Mutating a nanobody against a protein adenylyltransferase

The target is a protein adenylyltransferase from Hyphomicrobiales, possibly one domain of it: MALHHHLFQDVYDWAGTARTIRIGKGSNWFCYPEHIDQQMKAAFAALEDHSFLADKRPAEFADLAAEILAWLNAIHPFRAGNCRTQLALLSMLTEQARLPFNDDQLARDRVIAAMIDSFGGDEDPLRKLILDLFSA

The starting nanobody, numbered sequentially like the target, is: QVQLVETGGGLVQPGGSLRLSCTASGFTFSKSSMTWYRQAPGKQRELVAVIFSRSGSTNYTDSVRGRFTISRDNTKNMVYLQMNSLKPEDTAVYYCNVISGDSWGQGTQVTVSS

In silico complex, binder last:
Amino acid sequence: MALHHHLFQDVYDWAGTARTIRIGKGSNWFCYPEHIDQQMKAAFAALEDHSFLADKRPAEFADLAAEILAWLNAIHPFRAGNCRTQLALLSMLTEQARLPFNDDQLARDRVIAAMIDSFGGDEDPLRKLILDLFSA
Amino acid sequence: QVQLVETGGGLVQPGGSLRLSCTASGFTFSKSSMTWYRQAPGKQRELVAVIFSRSGSTNYTDSVRGRFTISRDNTKNMVYLQMNSLKPEDTAVYYCNVISGDSWGQGTQVTVSS
């Protein structure tokens, strides 16, 4: 099992280049383009500080993963494909932690709703969605 | 509605310390990761620190790592920024927010003058 040393760079390889325009949802605006790299580096440094969650039990994994994904969602670094990129990241993290990945729980509408709630400050639906991945 | 009130700023000499406080309301504080940002004159707002809602883990921009400490008190709906070894380049208006929030308080001015 390999730890992904360059996970930050891998995200850009999957999703392409960071956006150069401001975008938002409703009255909320995502991260300013000129700060995307700084915030992405900080978010991935936080993952690295927790060993990419590889040693976390399910409850701690869900807490940390939800917090990181909520942060990445707030950054929203790409014009499109942000959700797909976040799910790909989640899949890699669960595999490295040797945790189940029951993707039946990842209905697109549920994932989108959890990301919207996290953008409004409520990370709990995202945490519960991640916990549900571990159900048999 | 989200309300954020920052306090604790002031004038301090290089090498000094300040503790900023943020009172937050209008959302479920305990379920929200919180941030501190700062904005120097003529510059855009930049990330300073983050504290996660459940794990309590923290992260910092490189220019403040080792000098600043973010903390929170969920019973009081407060987030703090302890700033030590202050430098003139730390001079800015400091703001707290939820990690993705776009509602801003007035901020609190920190001035480090030599």

All structures and binding changes here are computed predictions, unconfirmed by measurement.

Does I99S leave predicted binding better or worse than in the starting design, the first incumbent? Worse. The binder's I99, in CDR3, rests against the target's W71, and the serine mutant has no reliable pose. A small polar side chain probably covers that aromatic ring poorly.

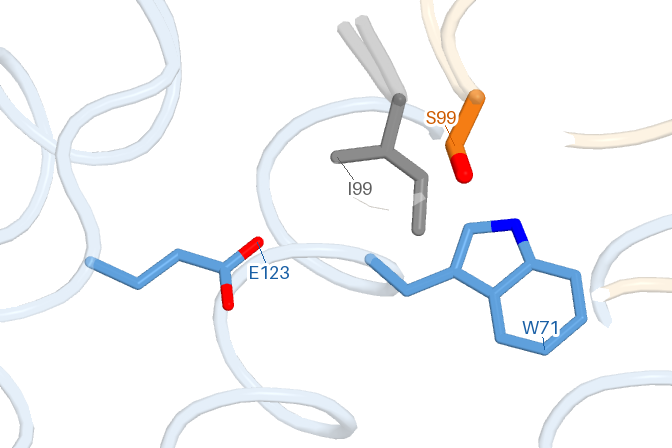
I99S near target W71 and E123, with the old side chain gray, the new one orange and target residues blue. Only one of the repeated predictions is pictured each time, with dashes for its possible hydrogen bonds; the discussion ignores those that don't recur across predictions.

Should R54W be considered a predicted downgrade from the incumbent? Yes, a downgrade. In CDR2, R54 lies against target D63 and R127, forms a salt bridge with D124 and hydrogen-bonds through its backbone to E67. The mutant cannot be placed with confidence. Bulky, neutral tryptophan may suit this largely acidic patch less well, even though it removes a like charge beside R127.

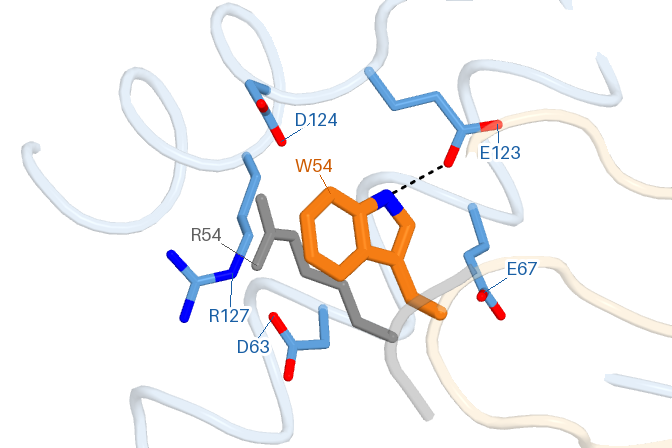
R54W with target D63, E67, D124 and R127.

Is S32L+I99D expected to bind the target worse? Yes, worse. The mutations remove the hydrogen bond from S32, in CDR1, to the backbone of target G121, and put a charge where I99 meets target W71. The resulting pose is uncertain, and either change could be responsible.

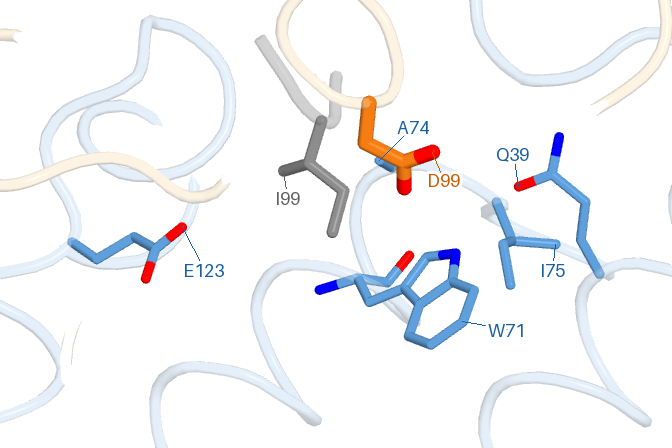
I99D laid onto the earlier pose, with target W71, A74 and E123.

Is predicted binding lower or higher after R54K+N59D? Lower. Lysine keeps the charge at binder position 54 but lacks arginine's broad hydrogen-bonding tip, while aspartate adds a charge where N59, also in CDR2, touches target A46. No dependable pose emerges, and the two effects cannot be separated.

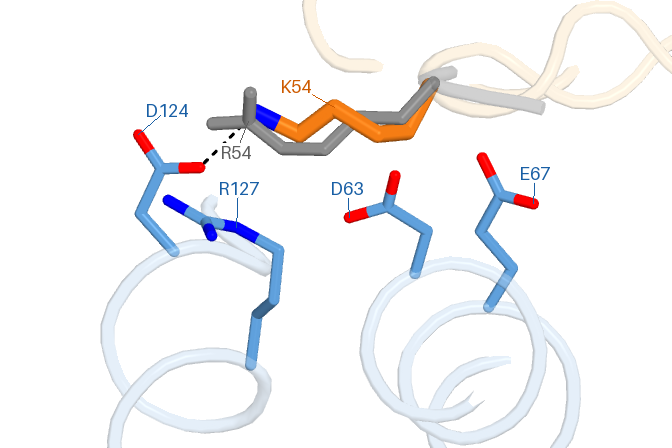
R54K with target D63, E67, D124 and R127.

Is modelled binding impaired by S32N+S100Y? Yes, impaired. Both binder serines hydrogen-bond to target backbone, S32 at G121 and S100, in CDR3, at F119. S100 also nestles against target A74 and F119. Larger side chains may crowd these close approaches, though the mutant's placement is too uncertain to show it.

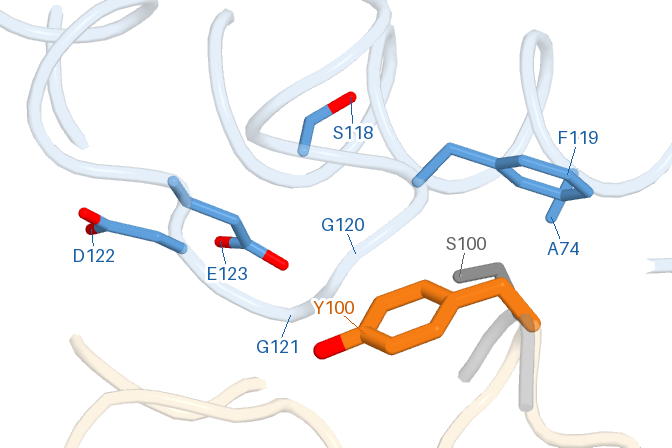
S100Y with target A74, S118, F119 and G121.

What is the expected affinity change for F52Y+S100F? A decrease. F52, in CDR2, sits among target A46, E67, I68 and W71. Tyrosine adds a hydroxyl to that mostly nonpolar site, while phenylalanine replaces the hydrogen-bonding serine at binder position 100 with a large ring. Either could explain the loss, and no convincing pose is found.

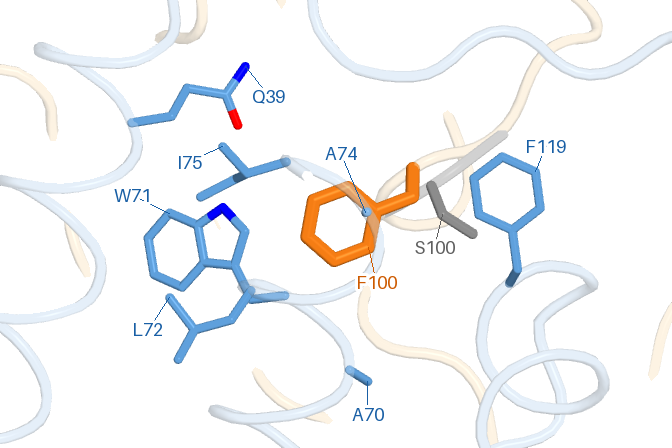
S100F laid onto the earlier pose, with target W71, A74 and F119.

Does R54S leave predicted binding better or worse than the incumbent's? Worse. Serine is neutral and too short to span target D63, D124 and R127 as arginine does, and the pose becomes unreliable. With both a larger and a smaller replacement losing, arginine's combination of reach and charge seems to matter.

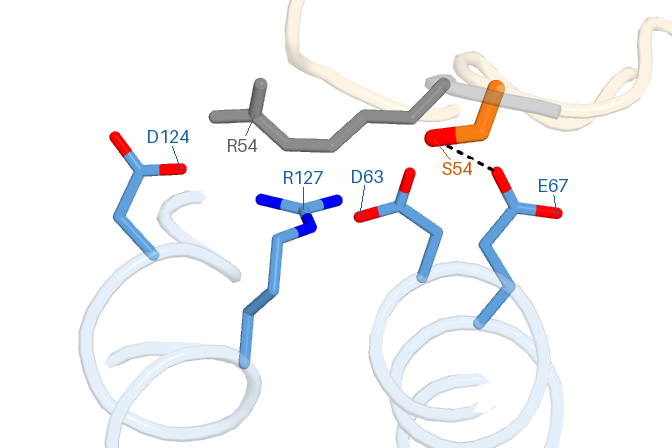
R54S with target D63, E67, D124 and R127.

Would S32D+S100D count as a predicted downgrade? Yes, a downgrade, with no trustworthy pose. Both serines can donate hydrogen bonds to the target's backbone, at G121 and F119, whereas charged aspartate side chains cannot. Two new negative charges near target D122, E123 and D124 may also be repelled.

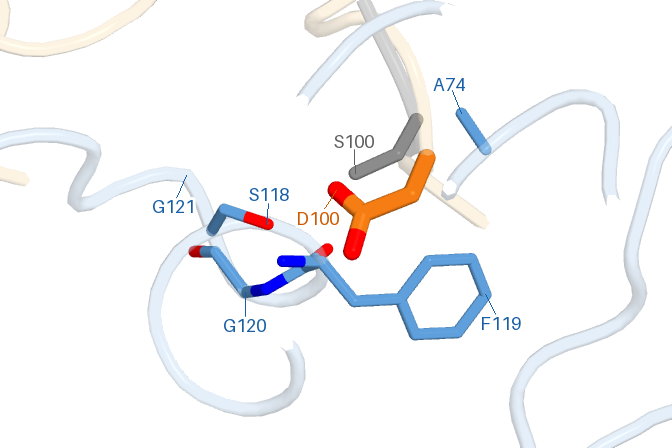
S100D laid onto the earlier pose, with target A74, F119 and G121.

Is S33R going to bind worse in the model? Yes, worse. S33, in CDR1, hydrogen-bonds to target E123 through both backbone and side chain. Arginine offers a complementary charge, yet the mutant has no well-defined pose, which suggests that a compact fit matters more here.

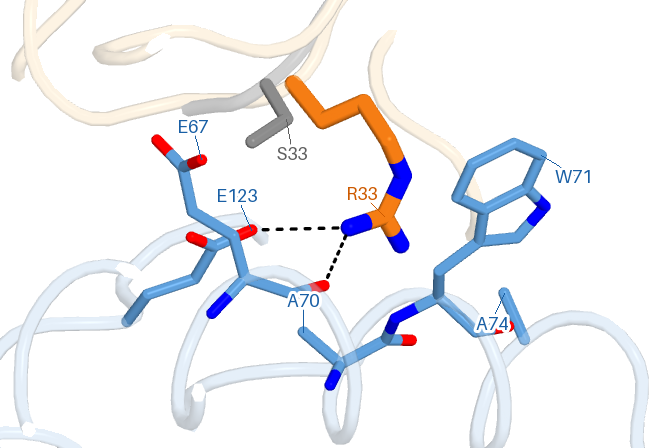
S33R with target E67, W71 and E123.

Is computed binding lower or higher after S32A+G101M? Higher. A32 trades a hydrogen bond for a snug contact with target G121. In CDR3, where G101 had no lasting contact, methionine lies against target G120. Covering these glycines may outweigh the loss of the F52 contact with target A46 and the R54 salt bridge to target D124. Both mutations enter the incumbent, with the credit undivided.

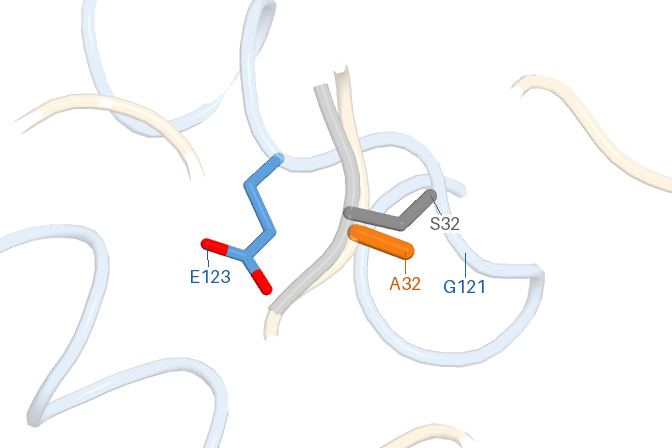
S32A with target G121 and E123.

Does S55D+I99L impair predicted binding? Yes, severely, and the pose is no longer dependable. S55, in CDR2, touches target L64 and hydrogen-bonds to target E67 through backbone and side chain, so aspartate would set acid against acid. Leucine stays hydrophobic but changes the shape facing target W71. Repulsion is a plausible cause, but neither mutation is tested alone.

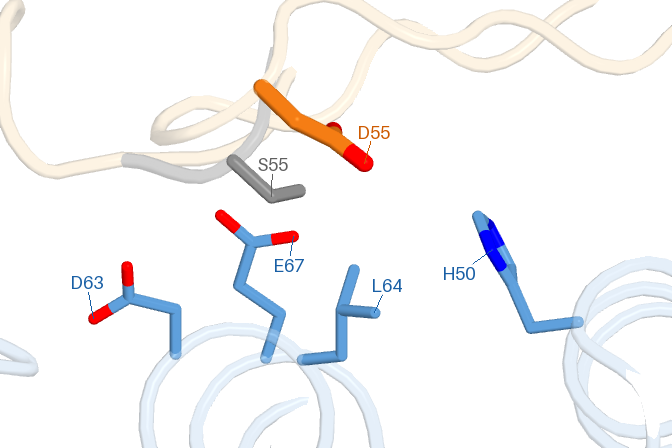
S55D with target H50, L64 and E67.

What affinity change is expected from S53G? A decrease. S53, in CDR2, hydrogen-bonds to target E123, while glycine only grazes target E67. The binder's K31 and S33 also lose backbone hydrogen bonds to E123, and K31 leaves target D122. R54 regains its salt bridge to target D124, apparently too little compensation for loosening this network.

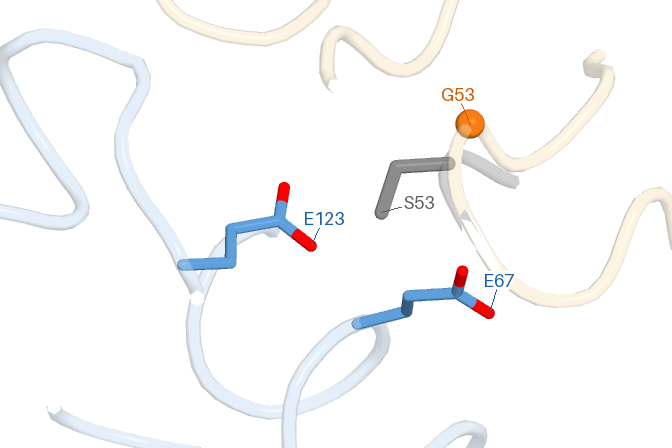
S53G with target E67 and E123.

Does T28G+A32G make predicted binding better or worse? Better. Binder position 28, in CDR1, only brushes target G121 before and after. G32 replaces alanine's side-chain contact with a backbone-to-backbone hydrogen bond to G121. The glycines may let the loop settle closer, although neither is isolated. Both are carried forward.

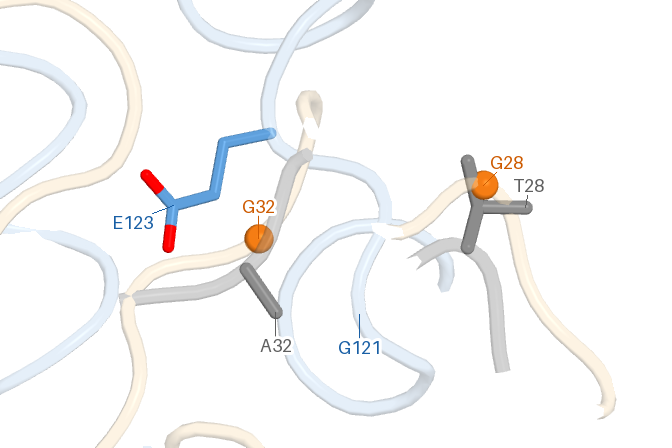
T28G and A32G with target G121 and E123.

Should D102N be considered a downgrade in predicted binding? No, an upgrade. In CDR3, D102 touches target N28 and W29 and hydrogen-bonds to the W29 backbone. N102 instead lies against target W29 and Y32, bonding to the F30 backbone and, through its own backbone, to N28. The binder's S100 gains hydrogen bonds to target N28 and F119, and K31 a salt bridge to target D122. A neutral amide that both donates and accepts probably suits this aromatic loop better. The mutation is kept.

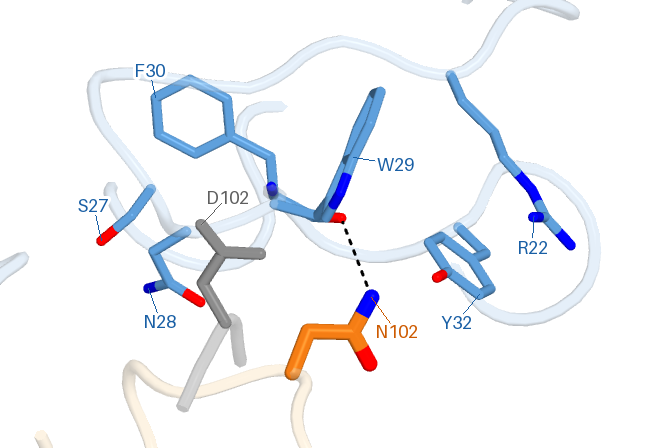
D102N with target N28, W29, F30 and Y32.

Is G32A+N59V predicted to bind worse? No, better. A32 again rests on target G121, giving up the backbone hydrogen bond. V59 abandons asparagine's contact with target A46 and hydrogen bond to D49, joining the hydrophobic residues on W71. The binder's K31 loses its salt bridge to target D122. Position 32 has now changed in both directions within winning pairs, so valine may be the more useful change, though that is untested. Both join the incumbent.

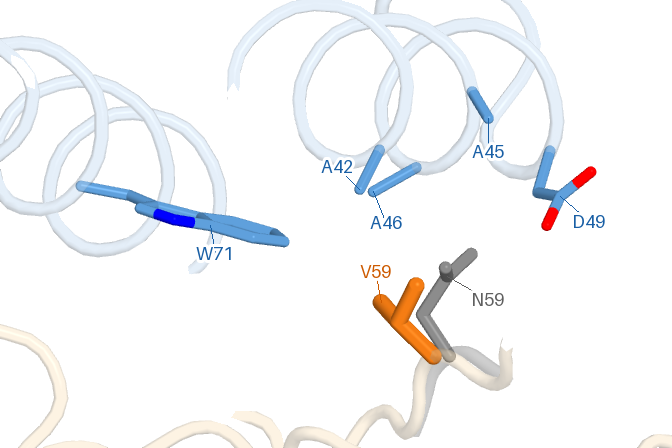
N59V with target A46, D49 and W71.

Is modelled binding lower or higher after S33T+S100R? Much lower. T33 preserves both hydrogen bonds to target E123. R100 holds on to target F119 but loses serine's bonds to N28 and S118. The binder's M101, F52 and Q44 also leave target G120, L64 and H35, respectively. New salt bridges from K31 and R54 to target D124 and an I99 contact with target A74 do not compensate. The contacts point toward arginine as the problem, without proving it.

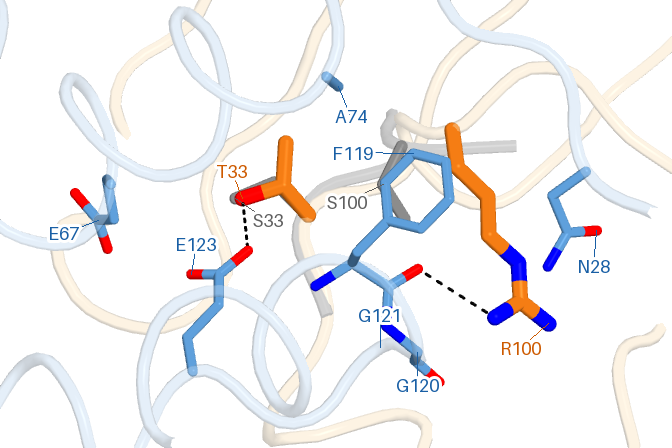
S33T and S100R with target N28, F119 and E123.

Is predicted binding impaired by R54G+N102S? Yes, impaired. G54 keeps the backbone hydrogen bond to target E67 but loses arginine's salt bridge to D63 and contact with R127. S102 makes no lasting contact where asparagine engaged target N28, W29 and Y32, and the binder's S100 also releases N28. S53 gains a hydrogen bond to target R127, but shortening two well-connected side chains probably costs more.

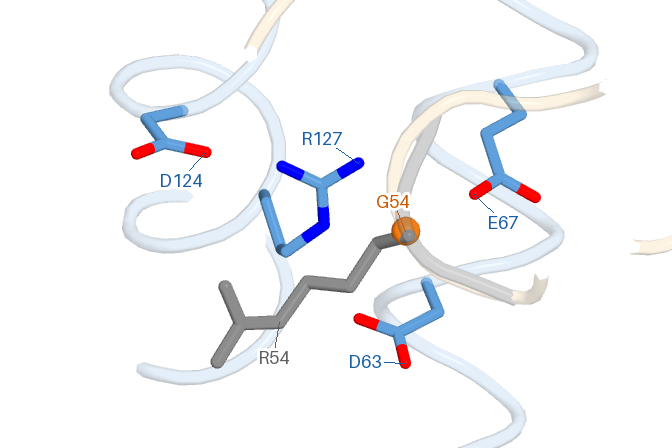
R54G with target D63, E67, D124 and R127.

The best design carries T28G+S32A+N59V+G101M+D102N and is predicted to bind far better than the start, with a confidently modelled interface: QVQLVETGGGLVQPGGSLRLSCTASGFGFSKASMTWYRQAPGKQRELVAVIFSRSGSTVYTDSVRGRFTISRDNTKNMVYLQMNSLKPEDTAVYYCNVISMNSWGQGTQVTVSS

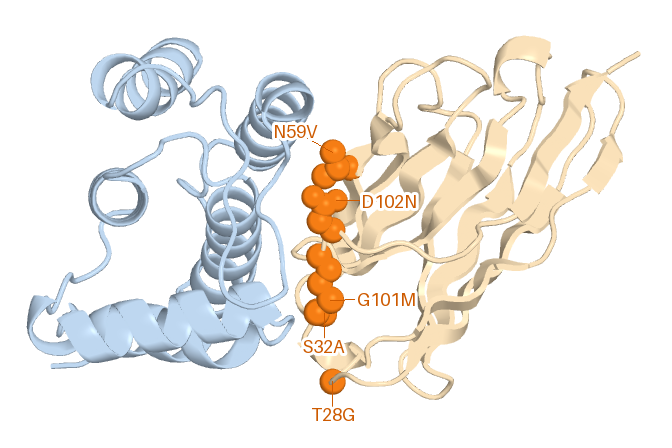
The final complex, with the target pale blue, the binder pale orange and side chains that differ from the start as orange spheres.

The predictions favor a hydrophobic cluster on target W71, built from binder L47, V50, F52, V59 and I99. They favor serines at binder positions 33, 53 and 55 for hydrogen bonds to target E123 and E67, and arginine at 54 beside target D63. Along the target's S118 to G121 stretch, they prefer alanine or glycine at binder position 32, serine at 100 and, less certainly, methionine at 101. Asparagine at 102 suits the target's loop around W29.

The predictions disfavor replacing I99 or R54, removing the S53 side chain and putting arginine at 33. Bulky or charged residues at 32 and 100, and aspartate at 55, also look unfavorable, though these appear only in paired mutations. Extra salt bridges are a poor guide, since they turn up in losing mutants and vanish in winning ones.